The target is a DUF4878 domain-containing protein from Gemmatimonadaceae.

Target sequence: MRGHAWPSRVRGTVAAMAVVVLSACAKQVVSSGTTLPGASPVPSVTTDDPSTFGSATGKGAIEGFLKAVNAQDLQGMSALWGNAKGLARDQFKREELEKRLIVMQCLIQHDKAVFPEDRPRLVTGGRQEFLIELTKQGASARTSITTVQGPGGRWLVEDVDVAKLRDFCR

Starting nanobody, numbered sequentially like the target: QVQLQESGGGLVQAGGSLRLSCAASGSISSIDMMGWYRQAPGKQREFVAISFGGRIETAGSVKGRFTISRDNAKNTVYLQMNSLEPEDTAVYYCNVMHRLRFYWGQGTQVTVSA

Folding the sequences together gives this model.
Amino acid sequence: MRGHAWPSRVRGTVAAMAVVVLSACAKQVVSSGTTLPGASPVPSVTTDDPSTFGSATGKGAIEGFLKAVNAQDLQGMSALWGNAKGLARDQFKREELEKRLIVMQCLIQHDKAVFPEDRPRLVTGGRQEFLIELTKQGASARTSITTVQGPGGRWLVEDVDVAKLRDFCR
Amino acid sequence: QVQLQESGGGLVQAGGSLRLSCAASGSISSIDMMGWYRQAPGKQREFVAISFGGRIETAGSVKGRFTISRDNAKNTVYLQMNSLEPEDTAVYYCNVMHRLRFYWGQGTQVTVSA
């Protein structure tokens, strides 16, 4: 049972970490990497809908979330984490959100992630639960990650079973 | 489910010290973070200190005066509060994160008189 008590007033203007990402049109204005100025955008990849959150699939939400974890990209994590009502960053006070994100990043960081099974288990409420094997510094742990569809049918990471991941956060 | 039991609040004169305690019980095989928040009259609840993964973060307004510590064998977090000032008067809430869910204590009153 995942009873998230979600205060609604503090949203993730966590940009306090100075991540200059324009969430309304990710990928189009400025990205911290190779900025495009001269290059035409390759139409084959407008990322999953840069003005929205979440992913088109549950697995995609997990993959994006894990990538953001390892990049220490708290804003990216916050765009993929939530519940059926929407993003956690729109439901927590900014300071609380930041503390949750740094703890999650620490617990879930990894060297390697594998989906031992391609198909998720279907659980109550339309949720998909994926088995994941994470490895860090030679230690492996099997855990599960639960995803759910939020507004607009976008998939979000809802819960990560961190019971076996405590040693990943040192 | 995690249950939290706070203790150690009270009335103290400015410059004094108090030690708050919060014991967690229940299904607590993996408490991920333990910490303290406070809420002064008429203000929003604010961060004081957290401990997770061998790391500690402390709010700038109390850094150097308040120290968080943890006894993992007892699943208990402490807040040692030294050099207390009247503006430290607040209800202090224990906060834990267990399986990525937050749990809050009932709060304990700390009152610092001039």
């Amino acid at each position: 049972m995942r009873g998230h008590a979600w205060p609604s007033r503090v949203r993730g203007t966590v940009a306090a970490m100075a991540v200059v990402v324009l969430s309304a049109c990710a990928k189009q204005v400025v990205s911290s990497g190779t900025t495009l100025p001269g290059a035409s955008p390759v139409p084959s990849v407008t990322t999953d809908d840069p003005s929205t959150f979440g992913s088109a699939t549950g697995k995609g939400a997990i993959e994006g979330f894990l990538k953001a974890v390892n990049a220490q990209d708290l804003q990216g994590m916050s765009a993929l984490w939530g519940n059926a009502k929407g993003l956690a960053r729109d439901q927590f006070k900014r300071e609380e959100l930041e503390k949750r994100l740094i703890v999650m990043q620490c617990l879930i960081q990894h060297d390697k992630a594998v989906f031992p099974e391609d198909r998720p288990r279907l659980v109550t409420g339309g949720r998909q639960e994926f088995l994941i094997e994470l490895t860090k510094q030679g230690a492996s742990a099997r855990t599960s990650i639960t995803t759910v569809q939020g507004p607009g049918g976008r998939w979000l990471v809802e819960d990560v079973d961190v019971a076996k991941l405590r040693d990943f956060c040192r | 489910q995690v249950q939290l039991q706070e203790s150690g609040g009270g009335l103290v004169q400015a410059g004094g010290s108090l030690r708050l305690s919060c014991a967690a019980s229940g299904s607590i095989s993996s408490i991920d973070m333990m910490g303290w928040y406070r809420q002064a009259p008429g203000k929003q609840r604010e961060f004081v200190a957290i401990s997770f993964g061998g790391r500690i973060e402390t709010a700038g307004s109390v850094k150097g005066r308040f120290t968080i510590s943890r006894d993992n064998a007892k699943n208990t977090v402490y807040l040692q509060m030294n050099s207390l000032e009247p503006e430290d008067t607040a209800v202090y809430y224990c906060n834990v994160m267990h399986r990525l869910r937050f749990y809050w204590g009932q709060g304990t009153q700390v009152t610092v008189s001039a």

All structures and binding outcomes here are computed predictions, and none has been measured.

## Step 1: Gly53Arg

The binder's Gly53, in CDR2, only grazes target Cys169 and Arg170. Would Gly53Arg hurt the binder's grip on the target?

Prediction: Yes, it would weaken binding greatly. The variant has no reliable docked structure. A long, positive side chain may crowd this spot or repel target Arg170. The starting design remains the parent.

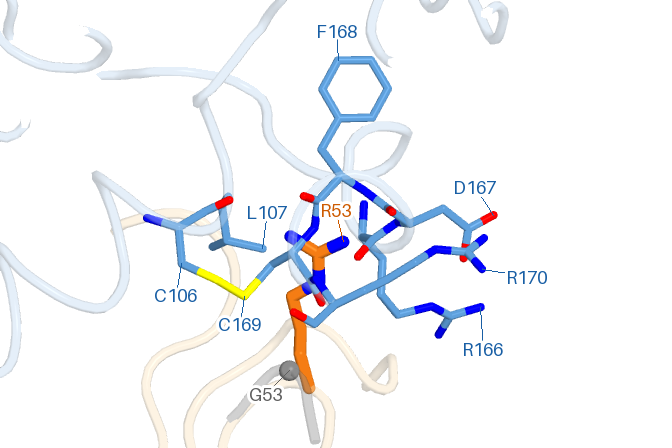
Gly53Arg overlaid on the parent's pose near target Cys169 and Arg170, with the old side chain gray, the new one orange and target residues blue. Each close-up shows one of several predicted models, with close polar atoms joined by dashes; some don't hold up in repeat predictions, and the text doesn't count them.

## Step 2: Phe102Gly

In CDR3, the binder's Phe102 rests against target Arg100. Is Phe102Gly expected to increase affinity?

Prediction: No; a large decrease is expected. Glycine hardly reaches Arg100, the binder shifts, and its Leu100 loses target Val162. In this parent, the ring probably helps position CDR3. The edit is dropped.

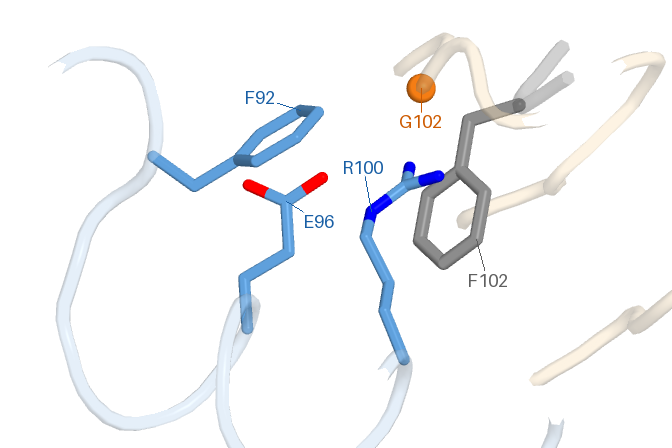
Phe102Gly beside target Phe92, Glu96 and Arg100.

## Step 3: Leu100Ile

The binder's Leu100, also in CDR3, lies against target Met104 and Val162. Is the interaction likely to be reinforced by Leu100Ile?

Prediction: Yes, likely reinforced, and strongly. The binder repositions, and Ile100 contacts target Trp81, Met104 and the Glu158–Val160 strand, with a backbone hydrogen bond to Asp159. Binder Arg99 also gains a salt bridge to Asp159. Isoleucine branches close to the backbone and favors extended conformations, which may help CDR3 lie along that strand. This variant becomes the parent.

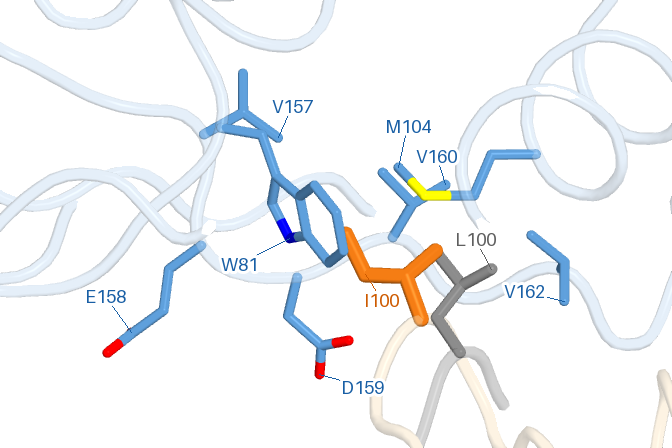
Leu100Ile among target Trp81, Met104, Asp159 and Val160.

## Step 4: Ile100Thr

The binder's Ile100 now bridges target Trp81, Met104 and the Glu158–Val160 strand. What does Ile100Thr do to the interaction?

Prediction: It loosens the interaction considerably. In a shifted pose, threonine keeps Met104 and Val160 and hydrogen-bonds to the latter's backbone, but loses Trp81, Glu158 and Asp159. Branching alone seems insufficient without hydrophobic bulk. Ile100 stays.

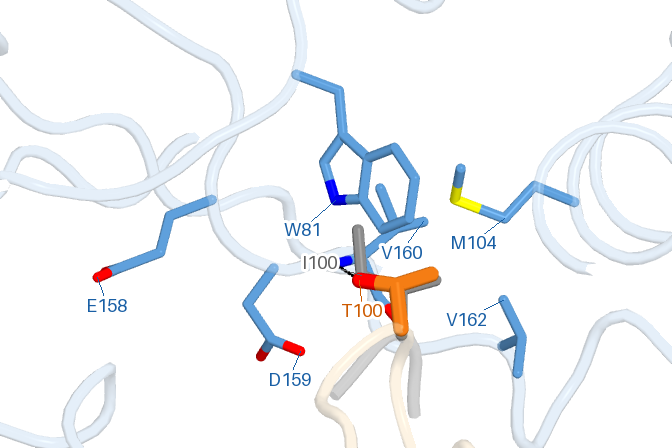
Ile100Thr near target Trp81, Met104 and Val160, with the parent overlaid on the new pose.

## Step 5: Glu57Tyr, Asn95Asp, Arg99Tyr, Phe102Ala

Binder Glu57, in CDR2, forms a salt bridge with target Lys99. In CDR3, Asn95 brushes target Arg100, Arg99 pairs with Asp159 and Asp161, and Phe102 contacts Trp81 and Arg100. Up, down or flat: how do these edits affect binding?

Prediction: Down, sharply. Asp95 gains a salt bridge to target Arg100 and Tyr99 hydrogen-bonds to Asp161, but the original charge pairs vanish and Ala102 misses Trp81. Those losses plausibly outweigh the gains, though no single edit can be blamed. The parent stands.

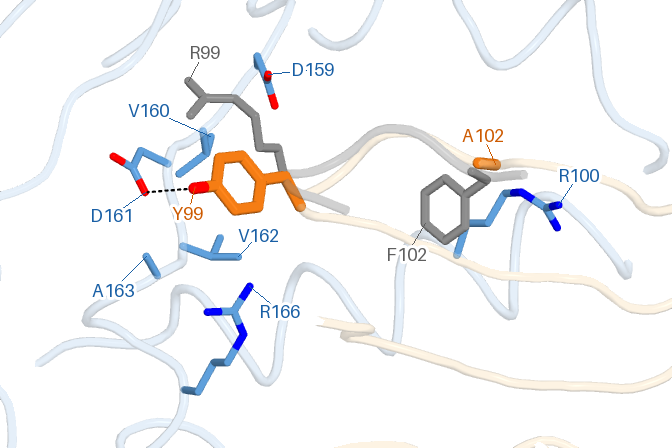
Arg99Tyr and Phe102Ala near target Arg100, Asp159 and Asp161.

## Step 6: Asp32Tyr

In CDR1, the binder's Asp32 sits against target Val162. Is Asp32Tyr a help, a hindrance or neither for binding?

Prediction: A hindrance. Tyrosine trades Val162 for target Val103, Leu107, Arg166 and Cys169. Those added contacts do not explain the decline, though the ring may be too bulky here. Asp32 is retained.

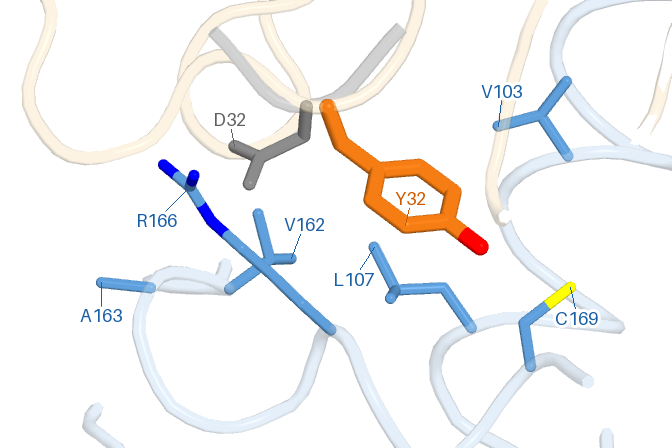
Asp32Tyr among target Val103, Leu107, Val162 and Arg166.

## Step 7: Asp32Asn, Arg55Met, Arg99Ile, Phe102Met

Binder Asp32 touches target Val162, while Arg55, in CDR2, contacts Cys106 and hydrogen-bonds to the Arg170 backbone. Binder Arg99 pairs with Asp159 and Asp161, and Phe102 meets target Trp81 and Arg100. Would these edits hurt the binder's grip?

Prediction: Yes, they would weaken it severely. No dependable complex emerges. Removing both arginines' polar bonds is a possible cause, but the edits cannot be separated. None is kept.

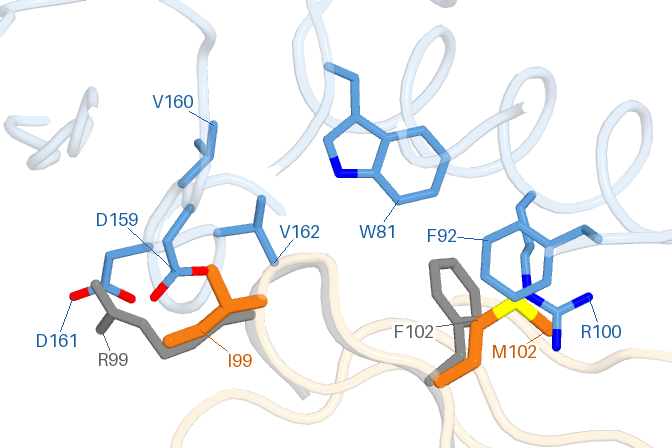
Arg99Ile and Phe102Met overlaid on the parent's pose near target Trp81, Arg100, Asp159 and Asp161.

## Step 8: Arg101Gln

The binder's Arg101, in CDR3, makes only glancing contact with target Asp159. Is Arg101Gln expected to increase affinity?

Prediction: Yes, an increase is expected. Glutamine hydrogen-bonds to Asp159 and to the backbone of target Glu158. Its shorter, neutral side chain apparently fits the strand better than an arginine that forms no salt bridge there. This variant is the new parent.

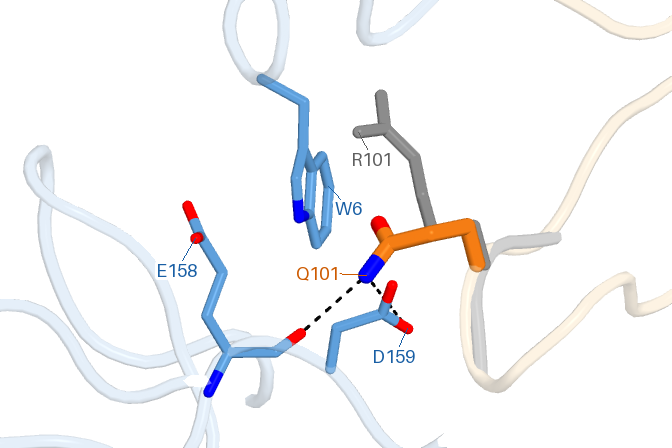
Arg101Gln beside target Glu158 and Asp159.

## Step 9: Ser30Arg, Ile50Leu, Phe52Met, Gly54Asn

Binder Ser30, in CDR1, skims target Ala163 and Arg166. In CDR2, Ile50 leans on target Lys99, Phe52 covers Val103, Cys106 and Cys169, and Gly54 shares a backbone hydrogen bond with Cys169. Are these edits likely to reinforce the interaction?

Prediction: No, it is likely to be badly undermined. The binder moves, and none of the new residues holds a consistent contact. Changing so much of CDR2 may dislodge it from the patch around target Cys169. The parent is unchanged.

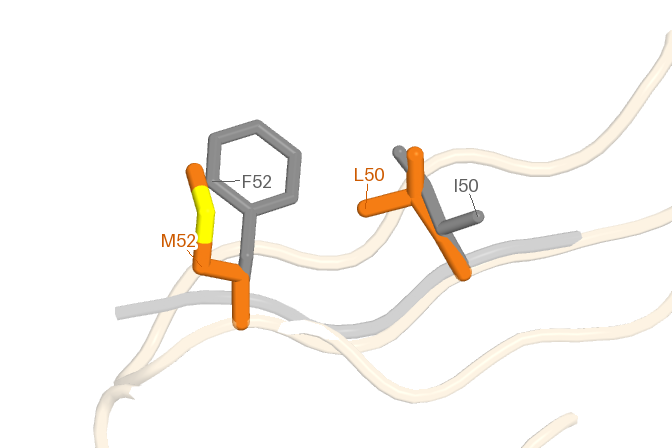
Phe52Met and Ile50Leu, with the parent overlaid on the new pose.

## Step 10: Gly54Thr

The binder's Gly54 bonds backbone to backbone with target Cys169. What does Gly54Thr do to the interaction?

Prediction: Nothing notable; the interaction holds. Threonine preserves that bond and adds another to the Cys169 backbone, while binder Tyr37 loses target Glu96. The position seems to work mainly through its main chain. With no clear gain, Gly54 stays.

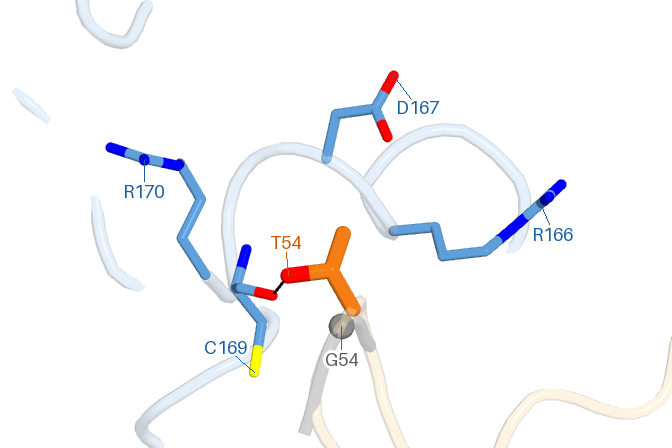
Gly54Thr beside target Cys169 and Arg170.

## Step 11: Phe52Val, Arg55Lys, Arg99Asn, Ile100Leu

Binder Phe52 covers target Val103, Cys106 and Cys169, and Arg55 bonds to the Arg170 backbone. Binder Arg99 engages Ser144, Asp159 and Asp161, while Ile100 meets Trp81, Met104 and the Glu158–Val160 strand. Does binding go up, go down or stay flat with these edits?

Prediction: Down, steeply. The variant cannot be placed on the target with confidence. Reversing step 3 probably contributes, although a ring and the aspartate pairings disappear too. The set is discarded.

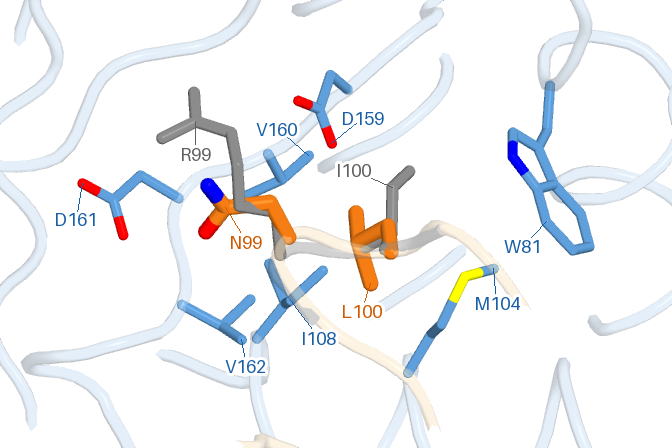
Ile100Leu and Arg99Asn overlaid on the parent's pose near target Trp81, Met104, Asp159 and Asp161.

## Step 12: Ser30Glu, Ile31Gln, Phe52Leu, Arg99Ile

In CDR1, binder Ser30 grazes target Ala163 and Arg166, and Ile31 has no lasting contact. Binder Phe52 lies over Val103, Cys106 and Cys169, and Arg99 engages Ser144, Asp159 and Asp161. Are these edits a help, a hindrance or neither?

Prediction: A major hindrance. No trustworthy binding arrangement results. As in step 11, the binder loses both its position 52 ring and its position 99 charge, and either could matter. The parent carries on.

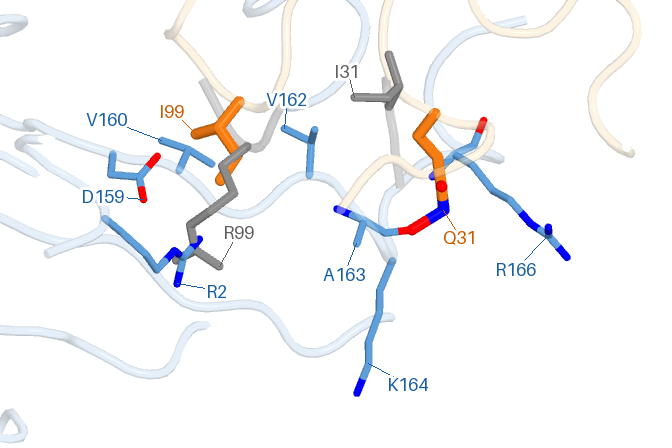
Arg99Ile and Ile31Gln near target Asp159, Val162 and Arg166.

## Step 13: Ile31Leu, Phe52Tyr, Arg55Gly, Ile100Val

Binder Ile31 has no regular partner, Phe52 and Arg55 both contact target Cys106 and Cys169, and Arg55 bonds to the Arg170 backbone. Binder Ile100 spans Trp81, Met104 and the Glu158–Val160 strand. Would these edits hurt the binder's grip?

Prediction: Yes, they would weaken it greatly. The binder shifts, leaving Leu31, Tyr52 and Gly55 without stable contacts, although Val100 still reaches target Trp81, Met104, Asp159 and Val160. Losing Arg55 may release CDR2, but that edit is not tested alone. All are dropped.

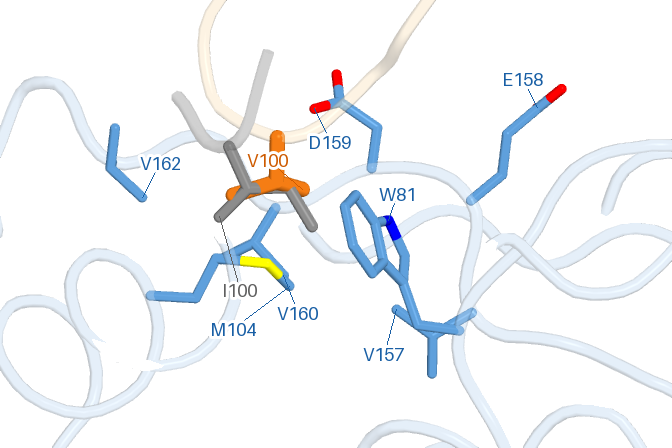
Ile100Val among target Trp81, Met104, Asp159 and Val160.

## Step 14: Ile28Val, Asp32Ala, Phe52Tyr, Phe102Gly

In CDR1, binder Ile28 makes no consistent contact and Asp32 touches target Val162. Binder Phe52 covers Val103, Cys106 and Cys169, while Phe102 meets target Trp81, Arg100 and Met104. Are these edits expected to increase affinity?

Prediction: Yes, an increase is expected. Tyr52 adds target Ile102 to the ring's contacts, while Val28, Ala32 and Gly102 touch the target only lightly. Binder Ser30 gains hydrogen bonds to Asp161 and the backbones of Val162 and Ala163, though binder Arg45 loses its salt bridge to Glu96.

Smaller side chains may let CDR1 settle closer, but the credit belongs to the whole set. Phe102Gly and Phe52Tyr both appear in earlier setbacks, so their effects seem to depend on the surrounding residues. This variant becomes the parent.

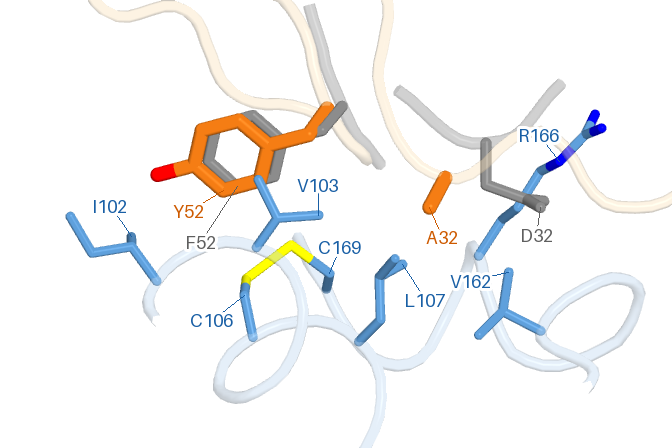
Phe52Tyr and Asp32Ala near target Ile102, Val103, Cys106 and Val162.

## Step 15: Tyr52His

The binder's Tyr52 rests on target Ile102, Val103, Cys106 and Cys169. Is Tyr52His likely to reinforce the interaction?

Prediction: No, it is likely to be heavily undermined. The binder shifts, histidine merely brushes target Ala163, and the hydrogen bonds from binder Gly54 to Cys169 and Gln101 to Asp159 break. A smaller, more polar ring probably suits this hydrophobic patch poorly. Tyr52 stays.

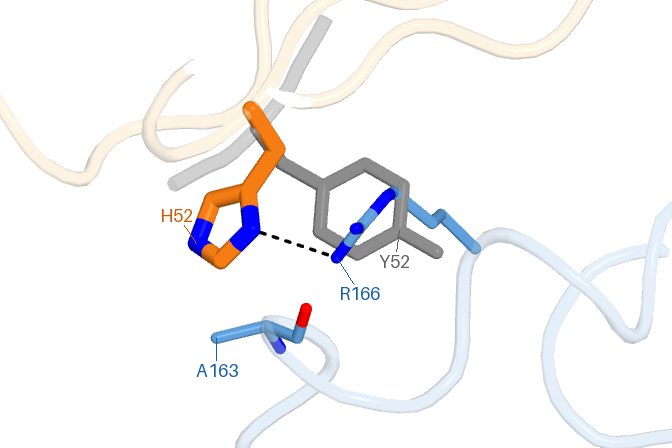
Tyr52His near target Ala163 and Arg166, with the parent overlaid on the new pose.

## What the target favors

The best design comes from step 14 and carries Ile28Val, Asp32Ala, Phe52Tyr, Leu100Ile, Arg101Gln and Phe102Gly. It is predicted to bind much better than the start, with a confidently modelled interface.

Final sequence: QVQLQESGGGLVQAGGSLRLSCAASGSVSSIAMMGWYRQAPGKQREFVAISYGGRIETAGSVKGRFTISRDNAKNTVYLQMNSLEPEDTAVYYCNVMHRIQGYWGQGTQVTVSA

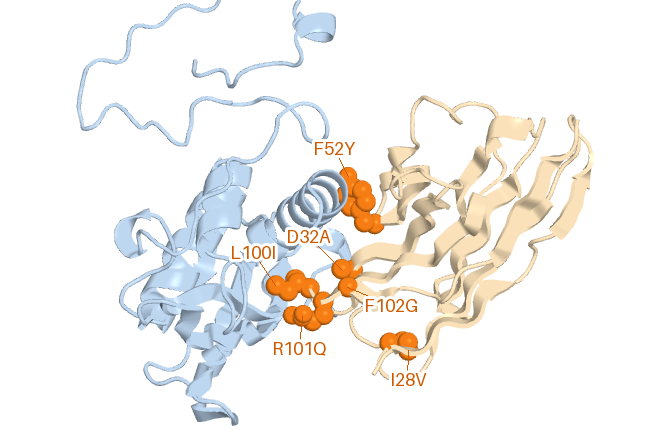
The final complex, with the target pale blue, the binder pale orange and side chains that differ from the start as orange spheres.

In CDR3, the predictions favor isoleucine at binder position 100, against target Trp81, Met104 and the Glu158–Val160 strand, with glutamine at 101 hydrogen-bonding to that strand. Binder Arg99 complements Asp159 and Asp161, although it is only ever replaced alongside other edits.

In CDR2, they favor tyrosine or phenylalanine at 52, over the patch formed by target Val103, Cys106 and Cys169. The best design also keeps the backbone bond from binder position 54 to Cys169, Arg55 on the Arg170 backbone, and Glu57 paired with target Lys99. Binder Ser30 adds hydrogen bonds to the Asp161–Ala163 loop.

The predictions disfavor arginine at binder position 53, tyrosine at 32, histidine at 52, and threonine or leucine at 100. Glycine at 102 is costly in the starting design and appears tolerable only with other edits in place.